The target is a PIN domain-containing protein from Treponema, with the sequence: MRILIDTNIILDLVQDREPYSENASRIINSCITGENRGYISSHSLVDLFFILRKDKTVEERKALILNLCKFFTIIPEENKYFVSICNNHDWNDLEDGLQMQCAEAENIDYIITRDRENGFKNSPVKTINPEEFLKL

The starting binder is a nanobody (VHH), with the sequence: QVQLQESGGGLVQAGGSLRLSCAASGFPFSLANAGWYRQAPGKEREFVAAISRSGSTEYADSVKGRFTISRDNAKNTVYLQMNSLKPEDTAVYYCAASVLSDLDETAYWGQGTQVTVSS

Structure prediction before any mutation:
């Protein structure tokens, strides 16, 4: 399947976040092996670099970003995505809205996220949590 | 192509030290758990040490306080510092790495490096 990985799923893996890291590892590994075609928005890479600054050196964070670029398709955000989300009263979280716009542009089958009820509540692209996705 | 390449093995006298290195390529080492296993002649492969992708470490009881595992994600390398070596540490040491949680069941494996501790 064509799947977009929410930034928080990558953090679940990289930071060993219990109880979520096991399912995150299986989904991300499926993109590394090619069982699924994995996508990440370009803004997610910038967020990862910032969030991990207290845990990882600059060199370690760059190595992570390069590995993600190698095994995932990185979707650039466009001006029209920002304009669309900022004009839409249904979207309060800009980052989640941009990920949805990227997913729609790439005909993504699922956005993989634990935040279906808040950040992706109004997503026209299907969303699914990691546990439910692995049961398909 | 996934490759794990161990180095640093050799012959050392009891009480001595060695440092093993394992360089990884062809997979996203920054996302992987890594570890060291060993196998002595006529014995089953046994766990030595592991380090998670977040840096948490675990050791077999037989090596605690003597061995230290570490990683350098910028160099895609995992290390094993072995101090106060004993003849019973004699084995082939294997590097393992996996993106999945169960390292010993899902790992890529190196070819191994011989460590021999003489009395």
């Amino acid at each position: 399947m064509r799947i977009l990985i929410d930034t928080n799923i990558i953090l679940d893996l990289v930071q060993d976040r219990e109880p979520y890291s096991e399912n995150a590892s299986r989904i991300i590994n499926s993109c590394i092996t090619g069982e699924n075609r994995g996508y990440i928005s370009s803004h997610s890479l910038v967020d990862l670099f910032f969030i991990l600054r207290k845990d990882k050196t600059v060199e370690e964070r760059k190595a992570l970003i390069l590995n993600l670029c190698k095994f995932f398709t990185i979707i650039p955000e466009e001006n029209k995505y920002f304009v669309s989300i900022c004009n839409n009263h249904d979207w309060n979280d800009l980052e989640d809205g941009l990920q949805m716009q990227c997913a729609e542009a790439e005909n993504i089958d699922y956005i993989i996220t634990r935040d279906r009820e808040n950040g992706f509540k109004n997503s026209p692209v299907k969303t699914i949590n990691p546990e439910e996705f692995l049961k398909l | 192509q996934v490759q794990l390449q161990e180095s640093g093995g050799g012959l050392v006298q009891a009480g001595g030290s060695l440092r093993l290195s394992c360089a990884a390529s062809g997979f996203p080492f920054s996302l992987a758990n890594a570890g060291w296993y060993r196998q002595a002649p006529g014995k089953e492969r046994e766990f030595v040490a592991a380090i998670s992708r977040s840096g948490s470490t675990e050791y077999a009881d037989s090596v605690k306080g003597r061995f230290t595992i570490s990683r350098d994600n910028a160099k895609n390398t995992v290390y094993l510092q072995m101090n106060s070596l004993k003849p019973e540490d004699t084995a082939v040491y294997y590097c393992a790495a996996s993106v999945l949680s169960d390292l010993d069941e899902t790992a890529y494996w190196g070819q191994g490096t011989q460590v021999t501790v003489s009395s």

The site is largely helical. The target offers hydrophobic side chains at L13, V14, I32, L64 and F71, polar ones at S25, R26, N29 and N67, and an acidic stretch comprising D16, E18 and E22. Numbering runs sequentially along each chain and follows no antibody scheme. All structures and binding outcomes here are computed predictions, not measurements.

The first candidate carries P28Y in CDR1, replacing a proline that rests against target I32, N67 and F71. Following this swap, predicted binding is sharply reduced. No reliable pose emerges, perhaps because, with the rest of the loop unchanged, tyrosine cannot fit where the compact proline sits.

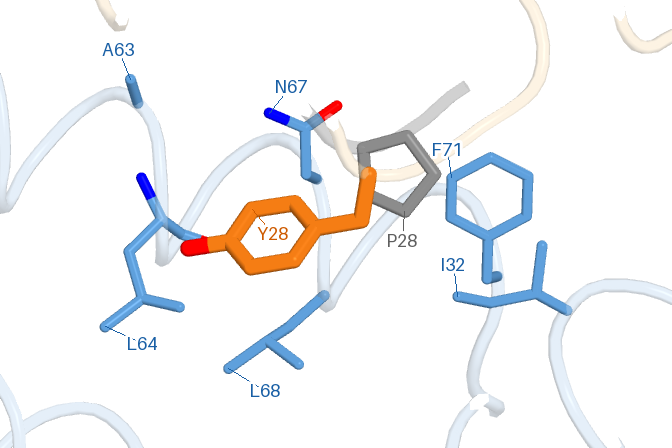
P28Y is shown with the old side chain in gray, the new one in orange, and target residues including I32, N67 and F71 in blue. Each close-up shows one of several predicted models, with close polar atoms joined by dashes; the discussion ignores those that don't recur across predictions.

In CDR2, S54R replaces a serine that touches target Q15 and hydrogen-bonds to D16. The swap greatly lowers predicted affinity and leaves the pose uncertain. Although arginine complements the aspartate in charge, this close approach may need a small side chain.

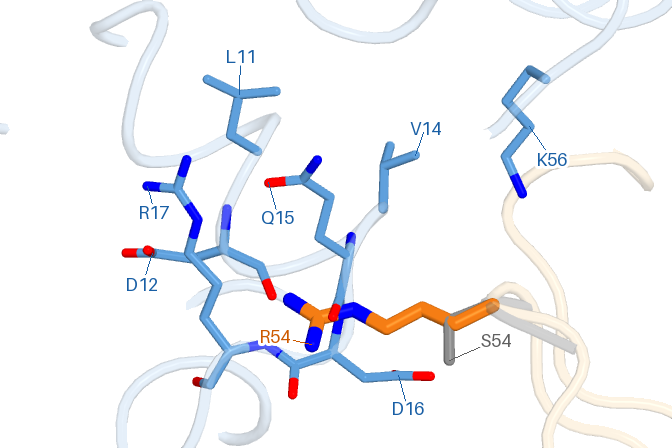
S54R is overlaid on the earlier pose, near target Q15, D16 and R17.

Another candidate combines P28Y and S54R with S101R, changing a CDR3 serine that hydrogen-bonds to target E22. With these in place, the binder is predicted to fall far short of the starting design. It cannot be placed with confidence, and since the first two swaps are each damaging alone, little can be inferred about S101R.

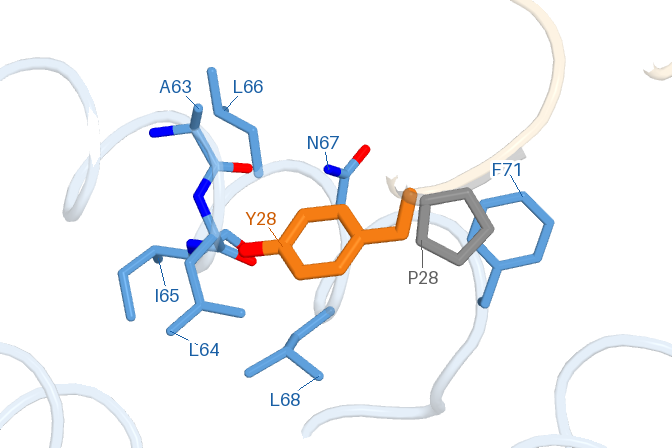
P28Y is overlaid on the earlier pose, near target L64, N67 and F71.

L100H alters a CDR3 leucine lying across target S25, R26 and N29. This candidate's predicted affinity is far lower than that of the starting design, and its contacts are unresolved. Leucine may cover the nonpolar portions of these polar residues better than a rigid, more polar histidine ring can.

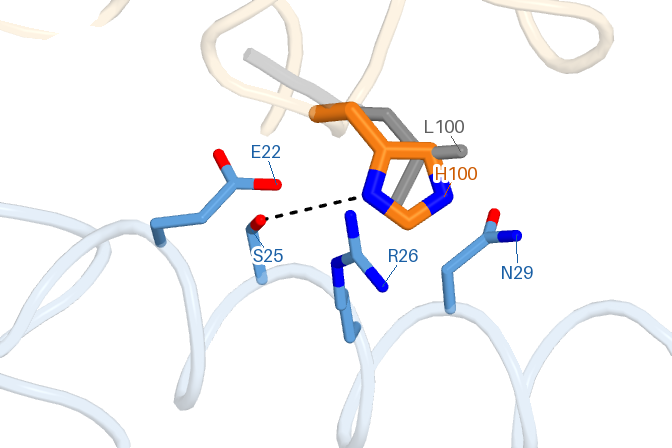
L100H is shown with target E22, S25, R26 and N29.

S30F replaces a CDR1 serine that touches target L64 and hydrogen-bonds to N67. After the swap, the binder is expected to bind more loosely. The ring reaches target K56, E60 and L64, but the bond to N67 disappears, as does a backbone hydrogen bond between binder R53 and target K56. The added packing apparently does not repay these polar losses.

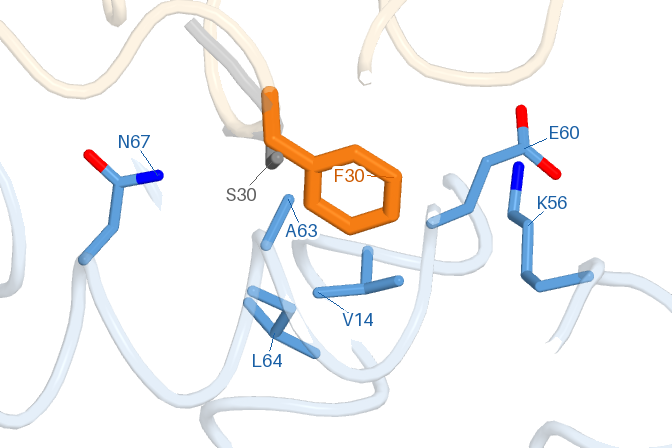
S30F is shown with target K56, E60, L64 and N67.

The CDR2 swaps S52Y, R53K and S54I come together. Both serines hydrogen-bond to target D16, while the arginine forms a salt bridge with it and leans on target L13 and V14. The combination yields a much looser binder in the prediction, with no dependable pose. Disruption of the polar network around D16 is a plausible cause, though no single swap can be blamed.

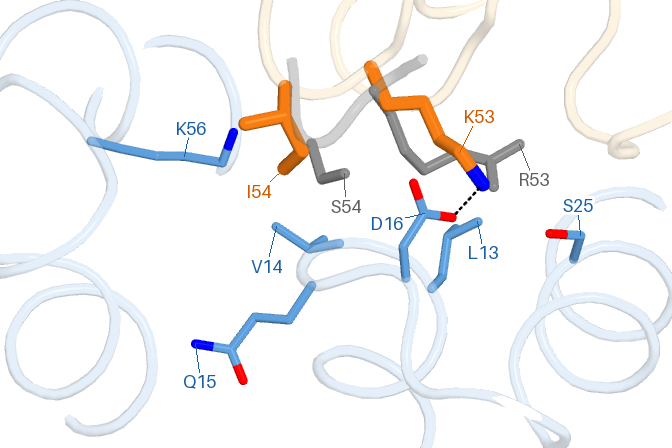
R53K and S54I are shown with target L13, V14, Q15 and D16.

L31M, R53H and L100D span the three CDRs, changing a leucine that contacts target L13 and L64, the arginine paired with target D16, and the leucine beside target R26. Following these swaps, computed binding is greatly reduced. The pose is unresolved, but histidine would probably weaken the salt bridge, and aspartate would put charge where leucine provides packing.

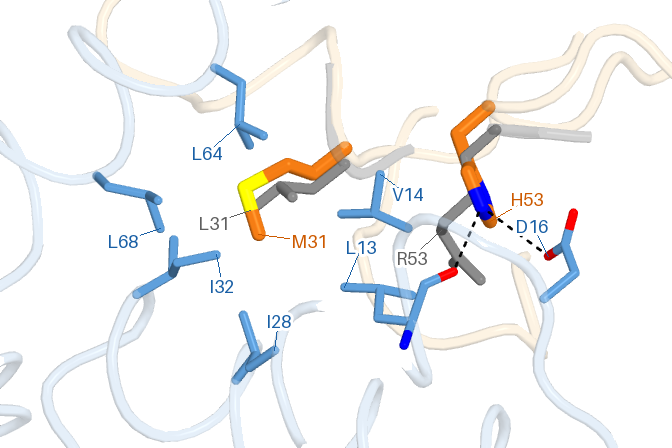
L31M and R53H are shown with target L13, D16 and L64.

P28Y next appears with R53N and S101H, at positions that contact target F71, D16 and E22, respectively. Together they lower predicted affinity steeply and give no trustworthy pose. P28Y could account for this alone, although the short, neutral asparagine also cannot preserve the salt bridge.

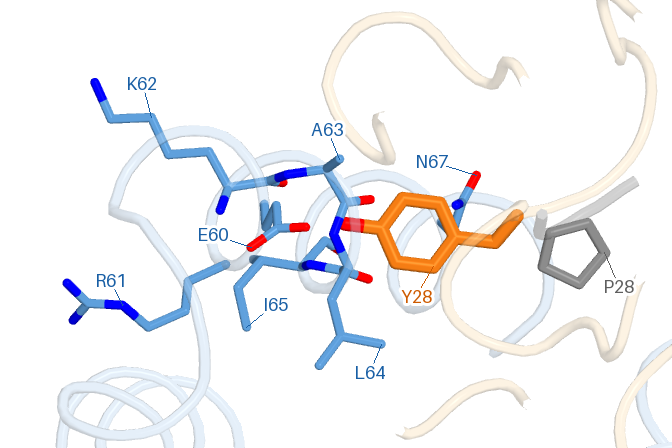
P28Y is overlaid on the earlier pose, near target A63, L64 and N67.

V99L lengthens a CDR3 side chain that sits against target N29 and I32. With leucine in place, the binder is predicted to underperform the starting design, still the best so far. Its contacts cannot be assigned, but since both residues are hydrophobic, size or branching probably matters here.

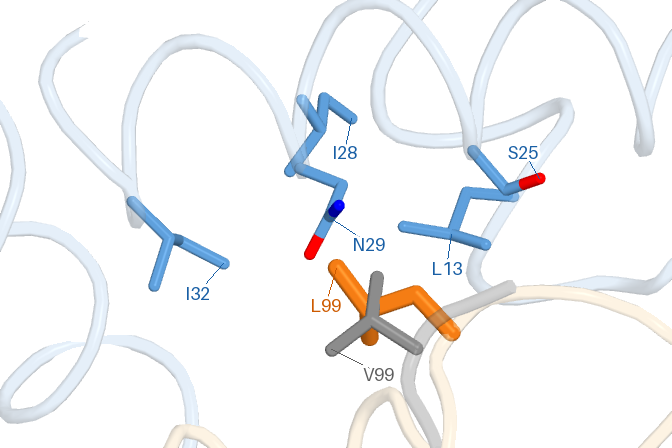
V99L is shown with target I28, N29 and I32.

A CDR1 candidate combines P28Y, L31I and A32F. The proline contacts target I32, N67 and F71, the leucine contacts target L13 and L64, and the alanine has no consistent partner. After these swaps, the binder is expected to bind much more tightly, and all three are carried forward.

The pose shifts. Binder F32 now meets target I32 and F71, while Y28 lies along target A63, L66 and N67, with a backbone hydrogen bond to N67. Binder I31 keeps the leucine's partners. Elsewhere, binder V2 and F27 reach target F71, and binder E105 forms a salt bridge with target R26. The binder gives up the contact of S30 with target L64, and hydrogen bonds from R53 to target K56 and from S54 to target D16. Phenylalanine may take over the hydrophobic patch that proline vacates, letting tyrosine settle elsewhere. That would explain why P28Y fares differently here, but no candidate isolates the source of the gain.

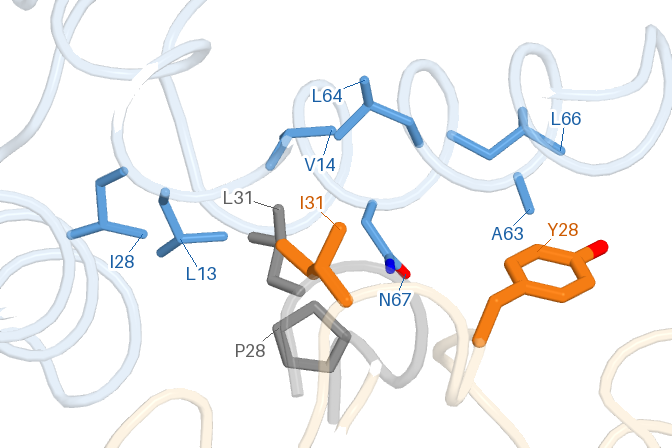
L31I and P28Y are shown with target L13, A63, L64, L66 and N67.

On this background, G26D, R53N and L100S replace a CDR1 glycine that grazes target K70, the arginine engaging target L13 and D16, and the leucine covering target S25, R26 and N29. They yield a far looser binder in the model, without a reliable pose. Any attraction between the new aspartate and K70 is probably outweighed by the lost salt bridge and packing.

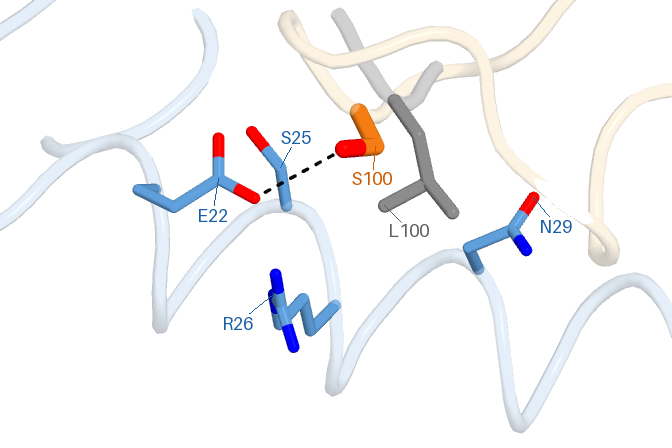
L100S is shown with target S25, R26 and N29.

Y28T, V99Y and S101N alter the tyrosine along target A63, L66 and N67, the valine against target N29 and I32, and the serine bonded to target E22. Following these swaps, predicted binding drops severely and the pose is uncertain. Threonine may cover too little surface, while tyrosine at 99 may be too large, consistent with V99L.

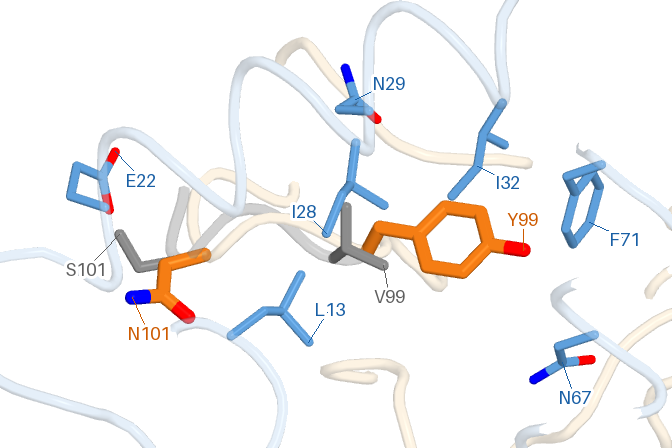
V99Y and S101N are overlaid on the earlier pose, near target E22, N29 and I32.

A107P changes a CDR3 alanine with no lasting target contact. It leaves predicted affinity about the same and is not retained. Proline likewise finds no partner, and the loss of a contact between binder Y108 and target F71 seems to cost little.

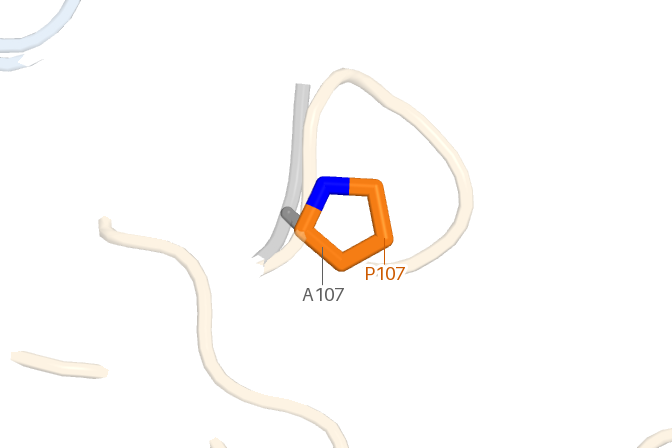
A107P is shown with no target residue close enough to draw.

S101R is now made alone, replacing the serine that hydrogen-bonds to target E22. With arginine in place, the binder is predicted to outbind the best design so far, and the swap is kept. R101 forms a salt bridge with target E18, suggesting that a long, positive side chain suits this acidic stretch. Binder T106 also gains contact with target T33, while binder V2 and E105 lose their links to target F71 and R26.

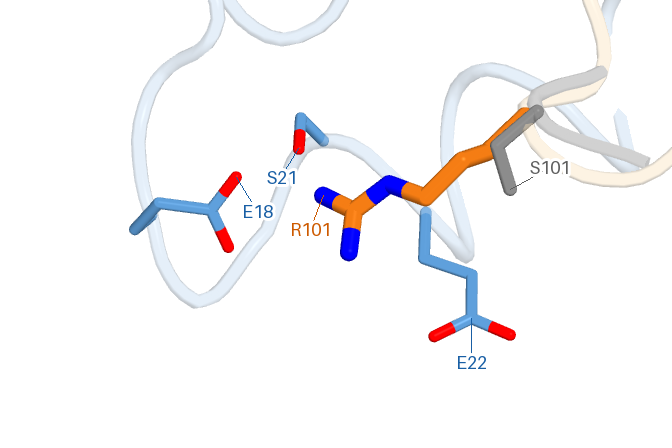
S101R is shown with target E18, S21 and E22.

S54K, S98M and Y108W enlarge residues that only brush the target, the first at D16, the second at N29, and the third at I32 and F71. This candidate's computed affinity is far below that of the best design so far. No dependable contacts are available to explain the loss, although crowding at binder position 54 would agree with S54R.

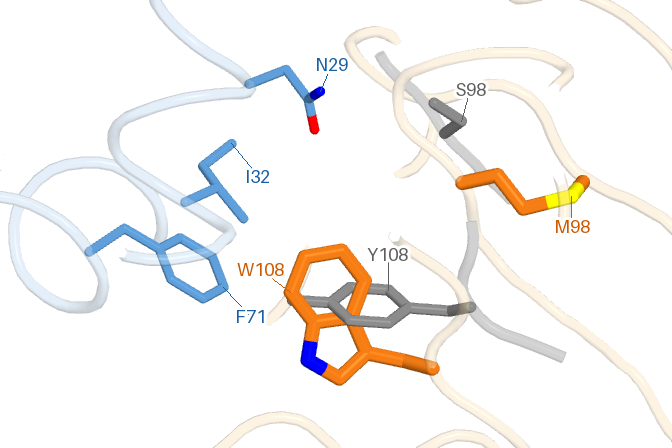
Y108W and S98M are shown with target N29, I32 and F71.

R53F replaces the arginine that rests on target L13 and pairs with D16. After the swap, the binder is expected to bind more loosely. Phenylalanine touches target L13, V14 and D16, and binder R101 acquires a salt bridge to D16. Neither change appears to make up for removing the positive charge at position 53.

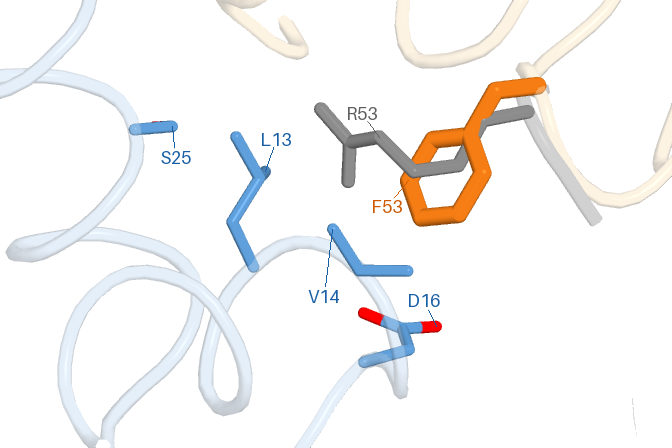
R53F is shown with target L13, V14 and D16.

The best design overall carries P28Y, L31I, A32F and S101R. It has a confidently modelled interface and is predicted to bind far better than the starting nanobody. Its sequence is: QVQLQESGGGLVQAGGSLRLSCAASGFYFSIFNAGWYRQAPGKEREFVAAISRSGSTEYADSVKGRFTISRDNAKNTVYLQMNSLKPEDTAVYYCAASVLRDLDETAYWGQGTQVTVSS

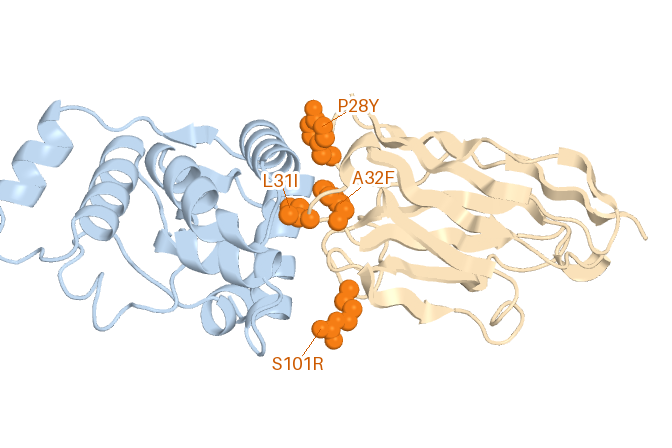
The final complex is shown with the target in pale blue, the binder in pale orange, and the side chains changed from the start as orange spheres.

For this target, the predictions favor a binder whose CDR1 covers the hydrophobic surface: aromatic F27 and F32 around target F71, Y28 along target A63, L66 and N67, and aliphatic I31 against target L13. The swaps at 28, 31 and 32 are supported only as a set. The acidic stretch favors long, positive side chains, with binder R53 paired to D16 and R101 to E18. In CDR3, compact V99 and hydrophobic L100 cover the target helix around N29, to which binder T106 hydrogen-bonds.

The predictions disfavor introducing Y28 alone, placing bulky residues at binder positions 30 or 54, enlarging V99, making L100 polar, or removing the charge of R53. Extra aromatic packing appears to be a poor exchange where it displaces the hydrogen bond of S30 or the salt bridge of R53.